User: The target is a Brevundimonas head-tail connector protein: MVLVTLAQAKAHLRLIEDDEDTYVEGLIAAATEHIETVCGPEFEEASSAQHYAALLMIGQWFDNRDEAVIPPAANALLRPFMLAF

The starting antibody Fv is: VH: EVQLVQSGAEVKKPGASVKVSCKASGYTFTKLIIHWVRQAPGQGLEWIGGILPKSGTTKYRQKFQGRVTMTADTSTSTVYMELSSLRSEDTAVYYCARKNKILVGGETRFAMDVWGQGTLVTVSS VL: DVQVTQSPSSLSASVGDRVTITCRSSQSLDSYWFFNSLSWYLHKPGKAPQLLIYENSYRFSGVPDRFSGSGSGTDFTLTISSLQPEDFATYYCMQLSHDQTTFGQGTKVEIK

Structure prediction before any mutation:
């Protein structure tokens, strides 16, 4: 099981062609790694909130390739899962 | 009603161990971190560590690393804090407190909002 | 790791006075990647600590509006706009971070 499949990411981005599959897979990996890092033991591949946060990040990065910005909405979705002692 | 109810006072000799319990009720026990904090006579509040019951993940203040063990029993909704190799300076009131997730303006905020009543641990010869 | 220092260690004030307590963290609590926040507690002998302010400036439910918190980065302030007799207590700031929690040493507020 994975947090976001290639098909799910392409549907979010409204991509039909396979031309950018390798790039999109890179975005999925980067978003997943970020979410794993900030959630720690609360990371869940089946979480709807973590899934949608990843999609928002992928969308932002796909459309803004020269900026490494986390959408505020993605952070809001992740906040309940952030490990904080 | 959310409650954290701690075990009763303990008197221990130097070198012994103590295990204090904290029973939670009124909320989903597994999802919220329980912290332990103590206050020695004439001293301020001192964080000992915390535990996430769902995974058993713990963090301890470095000062206590190697002497403290926190565990959770999900079947009884109870967290335990065990402190070993007791010294007189370990005499204190020990509190458990939950870290809550509070929804404010559509955002989740964190607060240690509910505290146990405290457990006096006295270490004396 | 992170250390927090309160000032003053104690103070004397009269009912109705404006009281200001400060807390300074050894590291900035502003983080893009990890959660960090500053909370304020009231503690009276024989009772459990009571939450006043969480996440820098949010007043906890049931806390009178004379209590306010402010600050960011390394510098944080608890203000009591008009001190009441029931406010005689020791006040603690607490830094909550992604890997540990640290209390300030406390500020004892005494009524003149």
């Amino acid at each position: 099981m994975v947090l976001v499949t290639l098909a799910q990411a392409k549907a979010h981005l409204r991509l039909i062609e396979d031309d950018e599959d390798t790039y999109v897979e890179g975005l999925i990996a980067a978003a997943t790694e970020h979410i794993e890092t900030v959630c720690g033991p609360e990371f869940e591949e089946a979480s709807s909130a973590q899934h949608y946060a990843a999609l928002l990040m992928i969308g932002q990065w796909f459309d803004n390739r020269d900026e490494a910005v986390i959408p505020p909405a993605a952070n809001a979705l992740l906040r309940p899962f952030m490990l904080a002692f | 009603e959310v409650q954290l109810v701690q075990s009763g006072a303990e008197v221990k000799k130097p070198g012994a161990s103590v295990k204090v319990s904290c029973k939670a009720s009124g909320y989903t026990f597994t999802k919220l971190i329980i912290h332990w904090v103590r206050q020695a006579p004439g001293q301020g509040l001192e964080w000992i560590g915390g535990i996430l019951p769902k995974s058993g993940t713990t963090k301890y203040r470095q000062k206590f690393q190697g002497r403290v063990t926190m565990t959770a029993d999900t079947s009884t909704s109870t967290v335990y804090m065990e402190l070993s190799s007791l010294r007189s300076e370990d005499t204190a009131v020990y509190y458990c407190a939950r870290k809550n997730k509070i929804l404010v303006g559509g955002e989740t905020r964190f607060a240690m909002d509910v505290w146990g009543q405290g457990t006096l641990v006295t270490v004396s010869s | 790791d992170v250390q927090v220092t309160q000032s003053p260690s104690s103070l004397s004030a009269s009912v109705g006075d404006r009281v200001t307590i400060t807390c300074r963290s050894s590291q900035s609590l502003d983080s893009y990647w990890f959660f960090n926040s500053l909370s304020w507690y009231l503690h009276k002998p024989g009772k459990a600590p009571q939450l006043l302010i969480y996440e820098n400036s949010y007043r906890f439910s049931g806390v009178p509006d004379r209590f306010s918190g402010s600050g960011s980065g390394t510098d944080f302030t608890l203000t009591i706009s008009s001190l009441q007799p029931e406010d005689f207590a020791t006040y603690y700031c607490m830094q909550l971070s992604h890997d540990q929690t640290t209390f300030g040493q406390g500020t004892k507020v005494e009524i003149k």

Model: All structures and binding changes here are a model's predictions, not measurements.

User: Numbering each chain sequentially, with target residues unprefixed, what about H:Ile51 to Glu, H:Leu52 to Arg and H:Thr108 to Trp?

Model: H:Ile51 grazes Phe85, H:Leu52 rests on Pro41, and H:Thr108 touches Pro80 while its backbone hydrogen-bonds to Arg79. The variant is a poorer predicted binder than the start, which remains the reference. No reliable pose emerges to explain why.

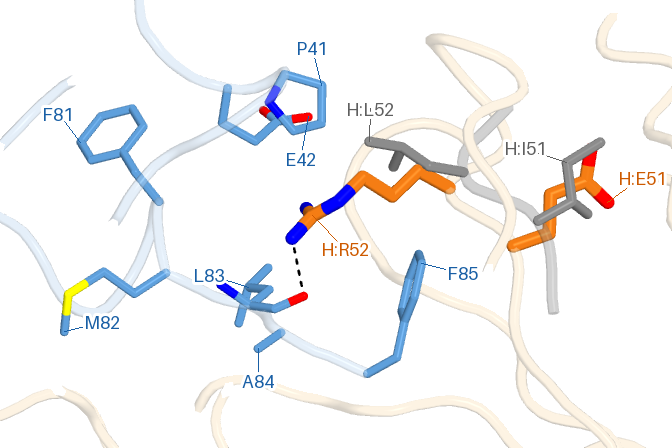
H:Leu52 to Arg and H:Ile51 to Glu, old side chains gray and new orange, with target residues including Pro41 and Phe85 in blue. Only one of the repeated predictions is pictured each time, with dashes for its possible hydrogen bonds; the text counts only contacts that most of the models share.

User: And H:Leu52 to Lys, H:Lys101 to Val and L:Leu96 to Trp?

Model: The leucines contact Pro41 and Phe85 respectively, and H:Lys101 hydrogen-bonds to Pro80's backbone. Binding is less likely, by the model. The new contacts are too uncertain to interpret.

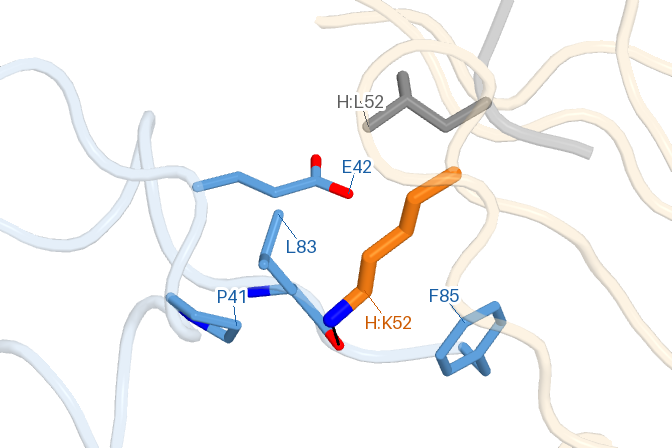
H:Leu52 to Lys, near Pro41 and Glu42.

User: What does H:Lys99 to Asn do?

Model: The lysine lies against Ala84 and hydrogen-bonds to its backbone. This variant is expected to be a much stronger binder and becomes the reference. Asparagine keeps the bond, H:Ile33 reaches Ala84, and L:Trp33's backbone bonds to His34. A shorter, neutral side chain may let the surfaces settle closer.

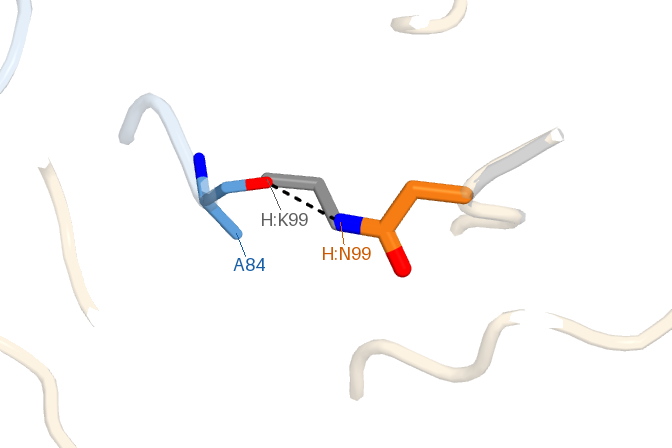
H:Lys99 to Asn beside Ala84, with the old binder overlaid on the new pose.

User: How about L:Trp33 to Tyr with L:Glu55 to Phe?

Model: Besides bonding to His34, the tryptophan touches Trp61, Ala68 and Ile70; the glutamate forms a salt bridge with Arg79. The result is a far poorer predicted binder. Tyrosine meets only His34, and phenylalanine finds no stable partner. Lost packing and lost charge pairing could both contribute.

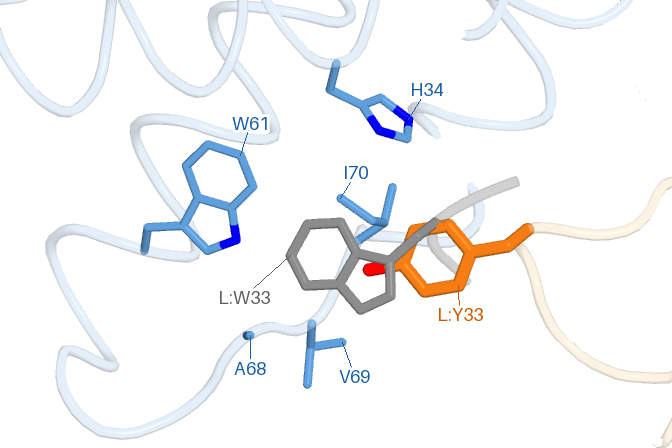
L:Trp33 to Tyr, with His34, Trp61 and Ile70.

User: And H:Glu107 to Tyr?

Model: This glutamate also forms a salt bridge with Arg79. Predicted binding is about the same, so the reference stays. Tyrosine contacts Ala76 and Arg79 and hydrogen-bonds to the latter, perhaps compensating for the bridge.

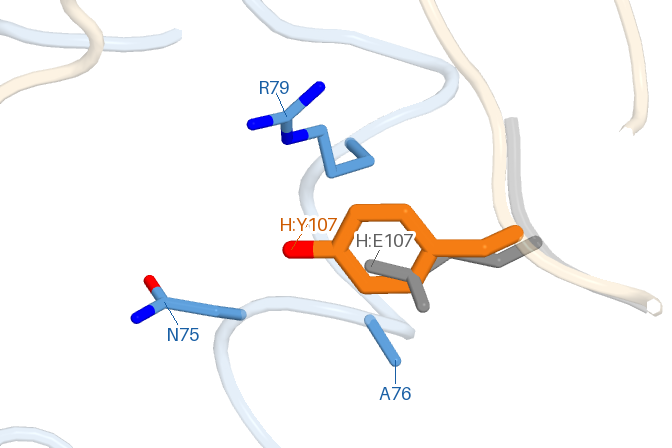
H:Glu107 to Tyr, beside Ala76 and Arg79.

User: What about L:Gln100 to Gly with L:Thr101 to Ser?

Model: Both original residues hydrogen-bond to Phe85's backbone. The pair makes a better predicted binder and is carried forward. Serine preserves its bonds, glycine only brushes Phe85, and L:His98 gains contact with Val38 and a bond to Thr37's backbone. The loop may fit more easily, though neither edit can be credited alone.

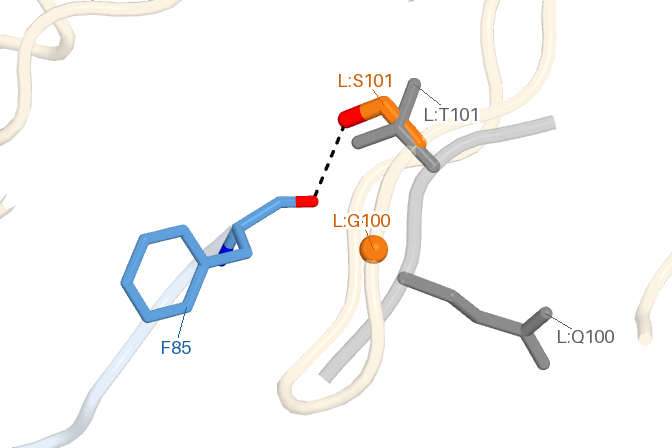
L:Gln100 to Gly and L:Thr101 to Ser, beside Phe85.

User: Next, H:Arg109 to Lys, L:Tyr32 to Ser and L:Ser97 to Gly?

Model: H:Arg109 sits near the likewise positive Arg79, while the backbones of L:Tyr32 and L:Ser97 bond to Asn75 and Phe85 respectively. By the model, this variant is more likely to bind, making it the reference. Those interactions persist, and L:Ser32 now touches Ile70 and bonds to its backbone. L:Trp33 and L:Phe34 gain packing, although L:His98 loses its Thr37 bond. The small serine may help seat the loop, but this round doesn't isolate it.

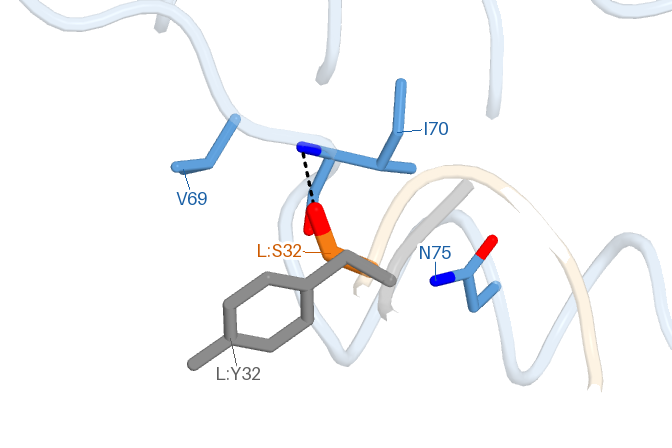
L:Tyr32 to Ser, with Val69, Ile70 and Asn75.

User: What happens with L:Phe35 to Ala?

Model: The ring lies against Arg79 and Ala84. A much weaker binder is expected. Alanine touches Met82 instead, and L:Ser32 loses Ile70 as heavy-chain contacts shift, suggesting that the ring holds the wider interface in position.

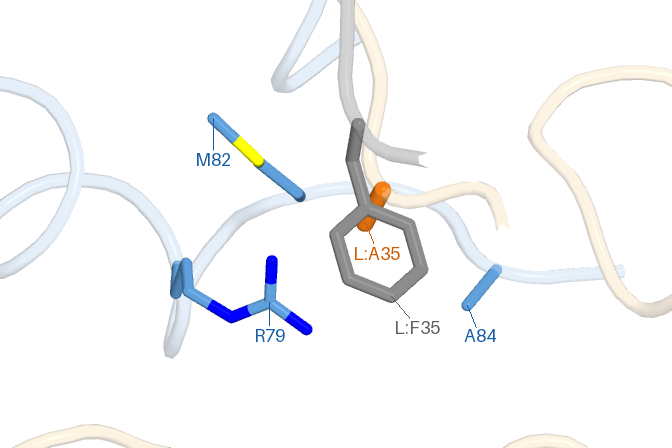
L:Phe35 to Ala, with Arg79, Met82 and Ala84.

User: And L:Gly100 to Trp?

Model: Glycine hardly reaches Phe85. The model finds binding about equally likely, and the edit is left behind. Tryptophan bonds to Phe85 backbone to backbone, so side-chain size seems to matter little here.

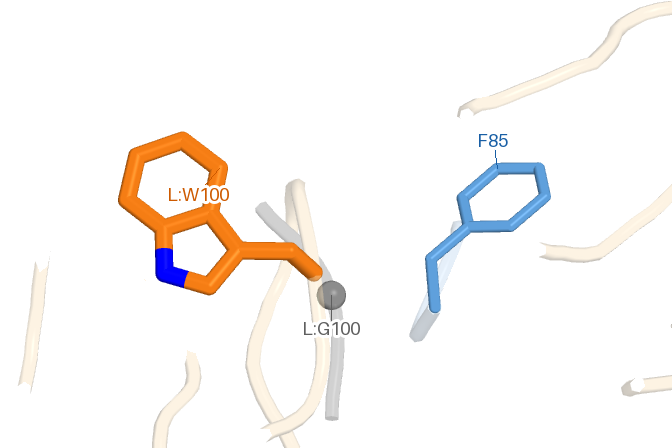
L:Gly100 to Trp, beside Phe85.

User: How does L:Gly97 to Lys fare?

Model: Glycine shares a backbone hydrogen bond with Phe85. The variant is a comparable predicted binder, leaving the reference unchanged. Lysine makes the same bond, which presumably needs no particular side chain.

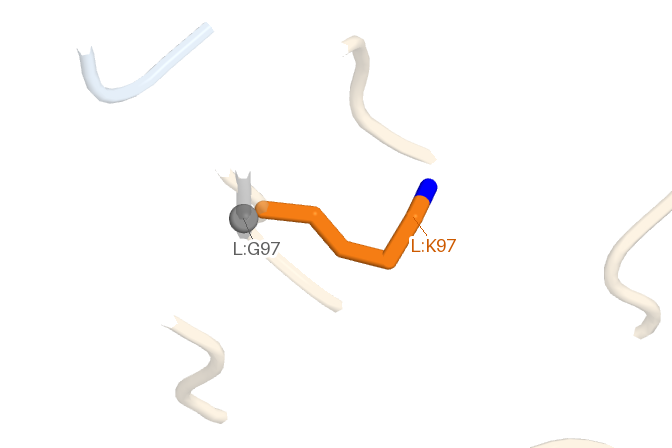
L:Gly97 to Lys, with no target residue close enough to draw.

User: What about H:Lys109 to Leu with L:Ser32 to Tyr?

Model: The lysine is near Arg79, and the serine bonds to Ile70 and Asn75. This is expected to be a weaker binder. Leucine removes the like-charge pairing, but tyrosine, while touching Val69 and Ile70, loses the Ile70 bond. That loss and reduced packing nearby may outweigh any electrostatic relief.

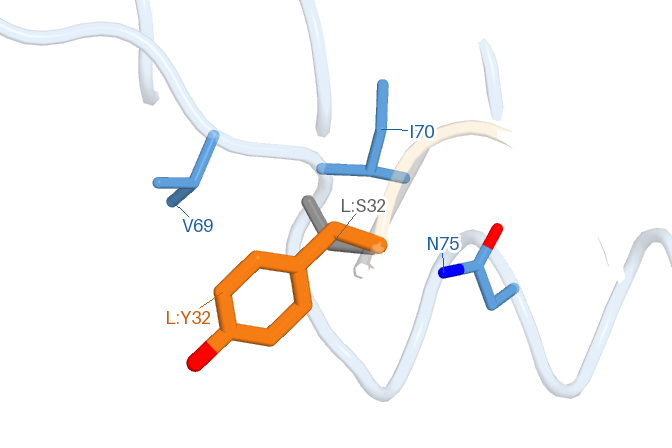
L:Ser32 to Tyr, with Val69, Ile70 and Asn75.

User: And L:Ser32 to Glu with L:His98 to Ser?

Model: L:Ser32 holds Ile70 and Asn75, while L:His98 leans on Val38. Together the edits give a poorer predicted binder. Glutamate retains the hydrogen bonds, but the new serine leaves Val38, and L:Phe34 loses His34 and Thr37. Looser packing on that helix is a plausible cause.

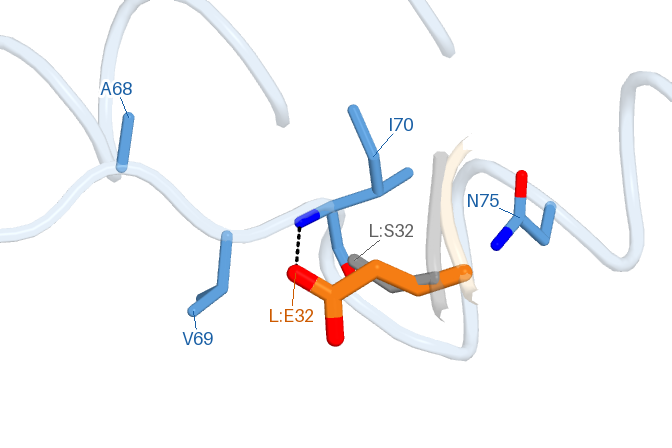
L:Ser32 to Glu, near Val69, Ile70 and Asn75.

User: What does L:Trp33 to Val do?

Model: Tryptophan spans His34, Trp61, Ala68, Val69 and Ile70. The variant is less likely to bind, by the model. Valine merely skims Val38 and is probably too small to cover this largely hydrophobic patch.

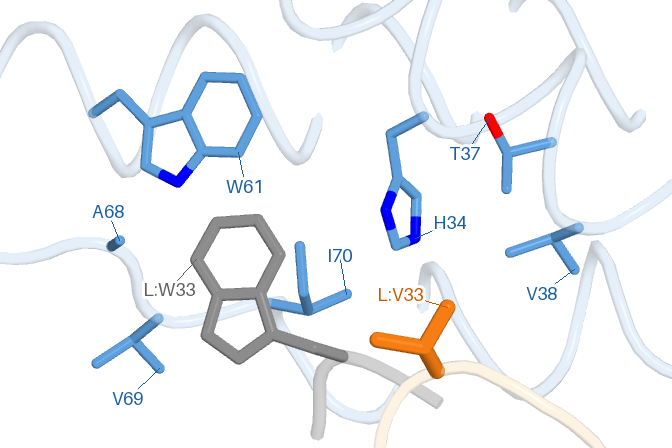
L:Trp33 to Val, with His34, Val38, Trp61 and Ile70.

User: And H:Thr57 to Ser?

Model: Threonine lightly touches Pro41, Leu83 and Phe85. Predicted binding is essentially unchanged, and the reference stands. Serine still grazes Pro41 and Phe85, so the missing methyl group apparently contributes little.

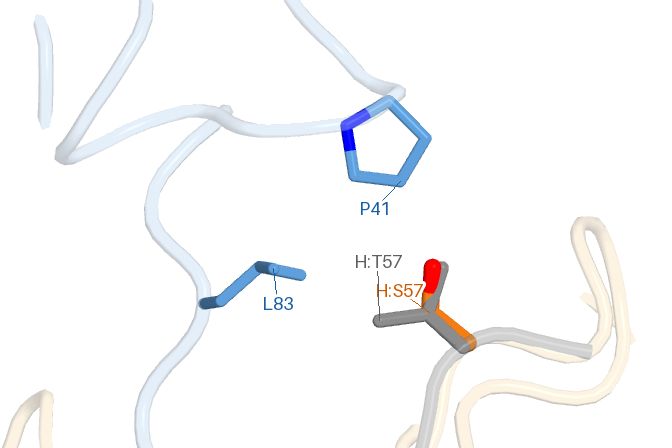
H:Thr57 to Ser, near Pro41 and Leu83.

User: How about L:Trp33 to Pro?

Model: Tryptophan covers the patch around Trp61 and bonds through its backbone to His34. Proline is expected to make a weaker binder. It touches only His34, without the bond, probably because it lacks the indole's reach and constrains the backbone.

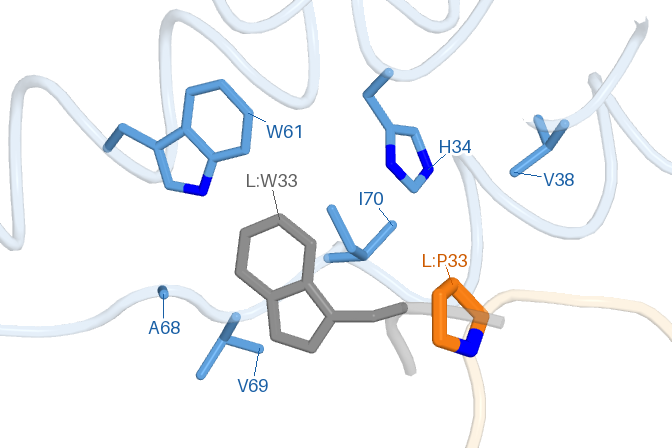
L:Trp33 to Pro, with His34, Trp61 and Ile70.

User: And H:Ile33 to Val, L:Ser32 to Tyr and L:Phe34 to Val?

Model: H:Ile33 contacts Phe85, L:Ser32 bonds to Ile70 and Asn75, and L:Phe34 covers His34, Thr37 and Val38. This round yields a poorer predicted binder. H:Val33 keeps Phe85, but both new light-chain residues make only glancing contact, and L:Trp33 loses His34. The trouble likely lies in that light-chain loop, though the edits aren't separated.

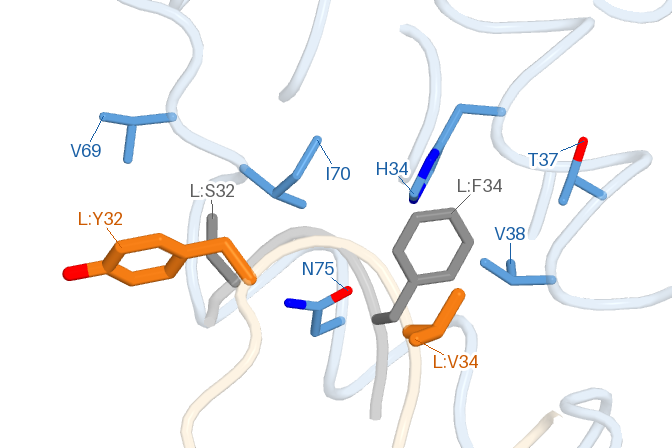
L:Ser32 to Tyr and L:Phe34 to Val, with His34, Val38, Ile70 and Asn75.

User: Which design is best overall, and what does this target want?

Model: The best carries H:Lys99 to Asn, H:Arg109 to Lys, L:Tyr32 to Ser, L:Ser97 to Gly, L:Gln100 to Gly and L:Thr101 to Ser. It is a far better predicted binder than the start: VH: EVQLVQSGAEVKKPGASVKVSCKASGYTFTKLIIHWVRQAPGQGLEWIGGILPKSGTTKYRQKFQGRVTMTADTSTSTVYMELSSLRSEDTAVYYCARNNKILVGGETKFAMDVWGQGTLVTVSS VL: DVQVTQSPSSLSASVGDRVTITCRSSQSLDSSWFFNSLSWYLHKPGKAPQLLIYENSYRFSGVPDRFSGSGSGTDFTLTISSLQPEDFATYYCMQLGHDGSTFGQGTKVEIK

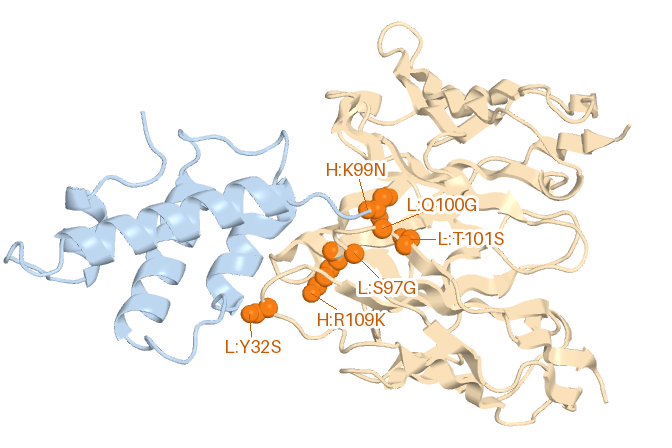
The final complex, target pale blue and binder pale orange, with side chains that differ from the start as orange spheres.

The predictions favor large aromatics in the first light-chain loop: L:Trp33 across His34, Trp61 and Ile70, and L:Phe35 against Arg79 and Ala84. They also prefer short, neutral H:Asn99 to lysine for bonding to Ala84's backbone.

Less certainly, since these change only alongside other edits, they favor small, polar L:Ser32 by Ile70, the rings of L:Phe34 and L:His98 on Val38, and acidic L:Glu55 opposite Arg79. Around Phe85, backbone hydrogen bonds seem to count for more than the side chains at L:97 and L:100.

The changes to avoid, by the model, are above all shrinking L:Phe35 or L:Trp33 and restoring lysine at H:99.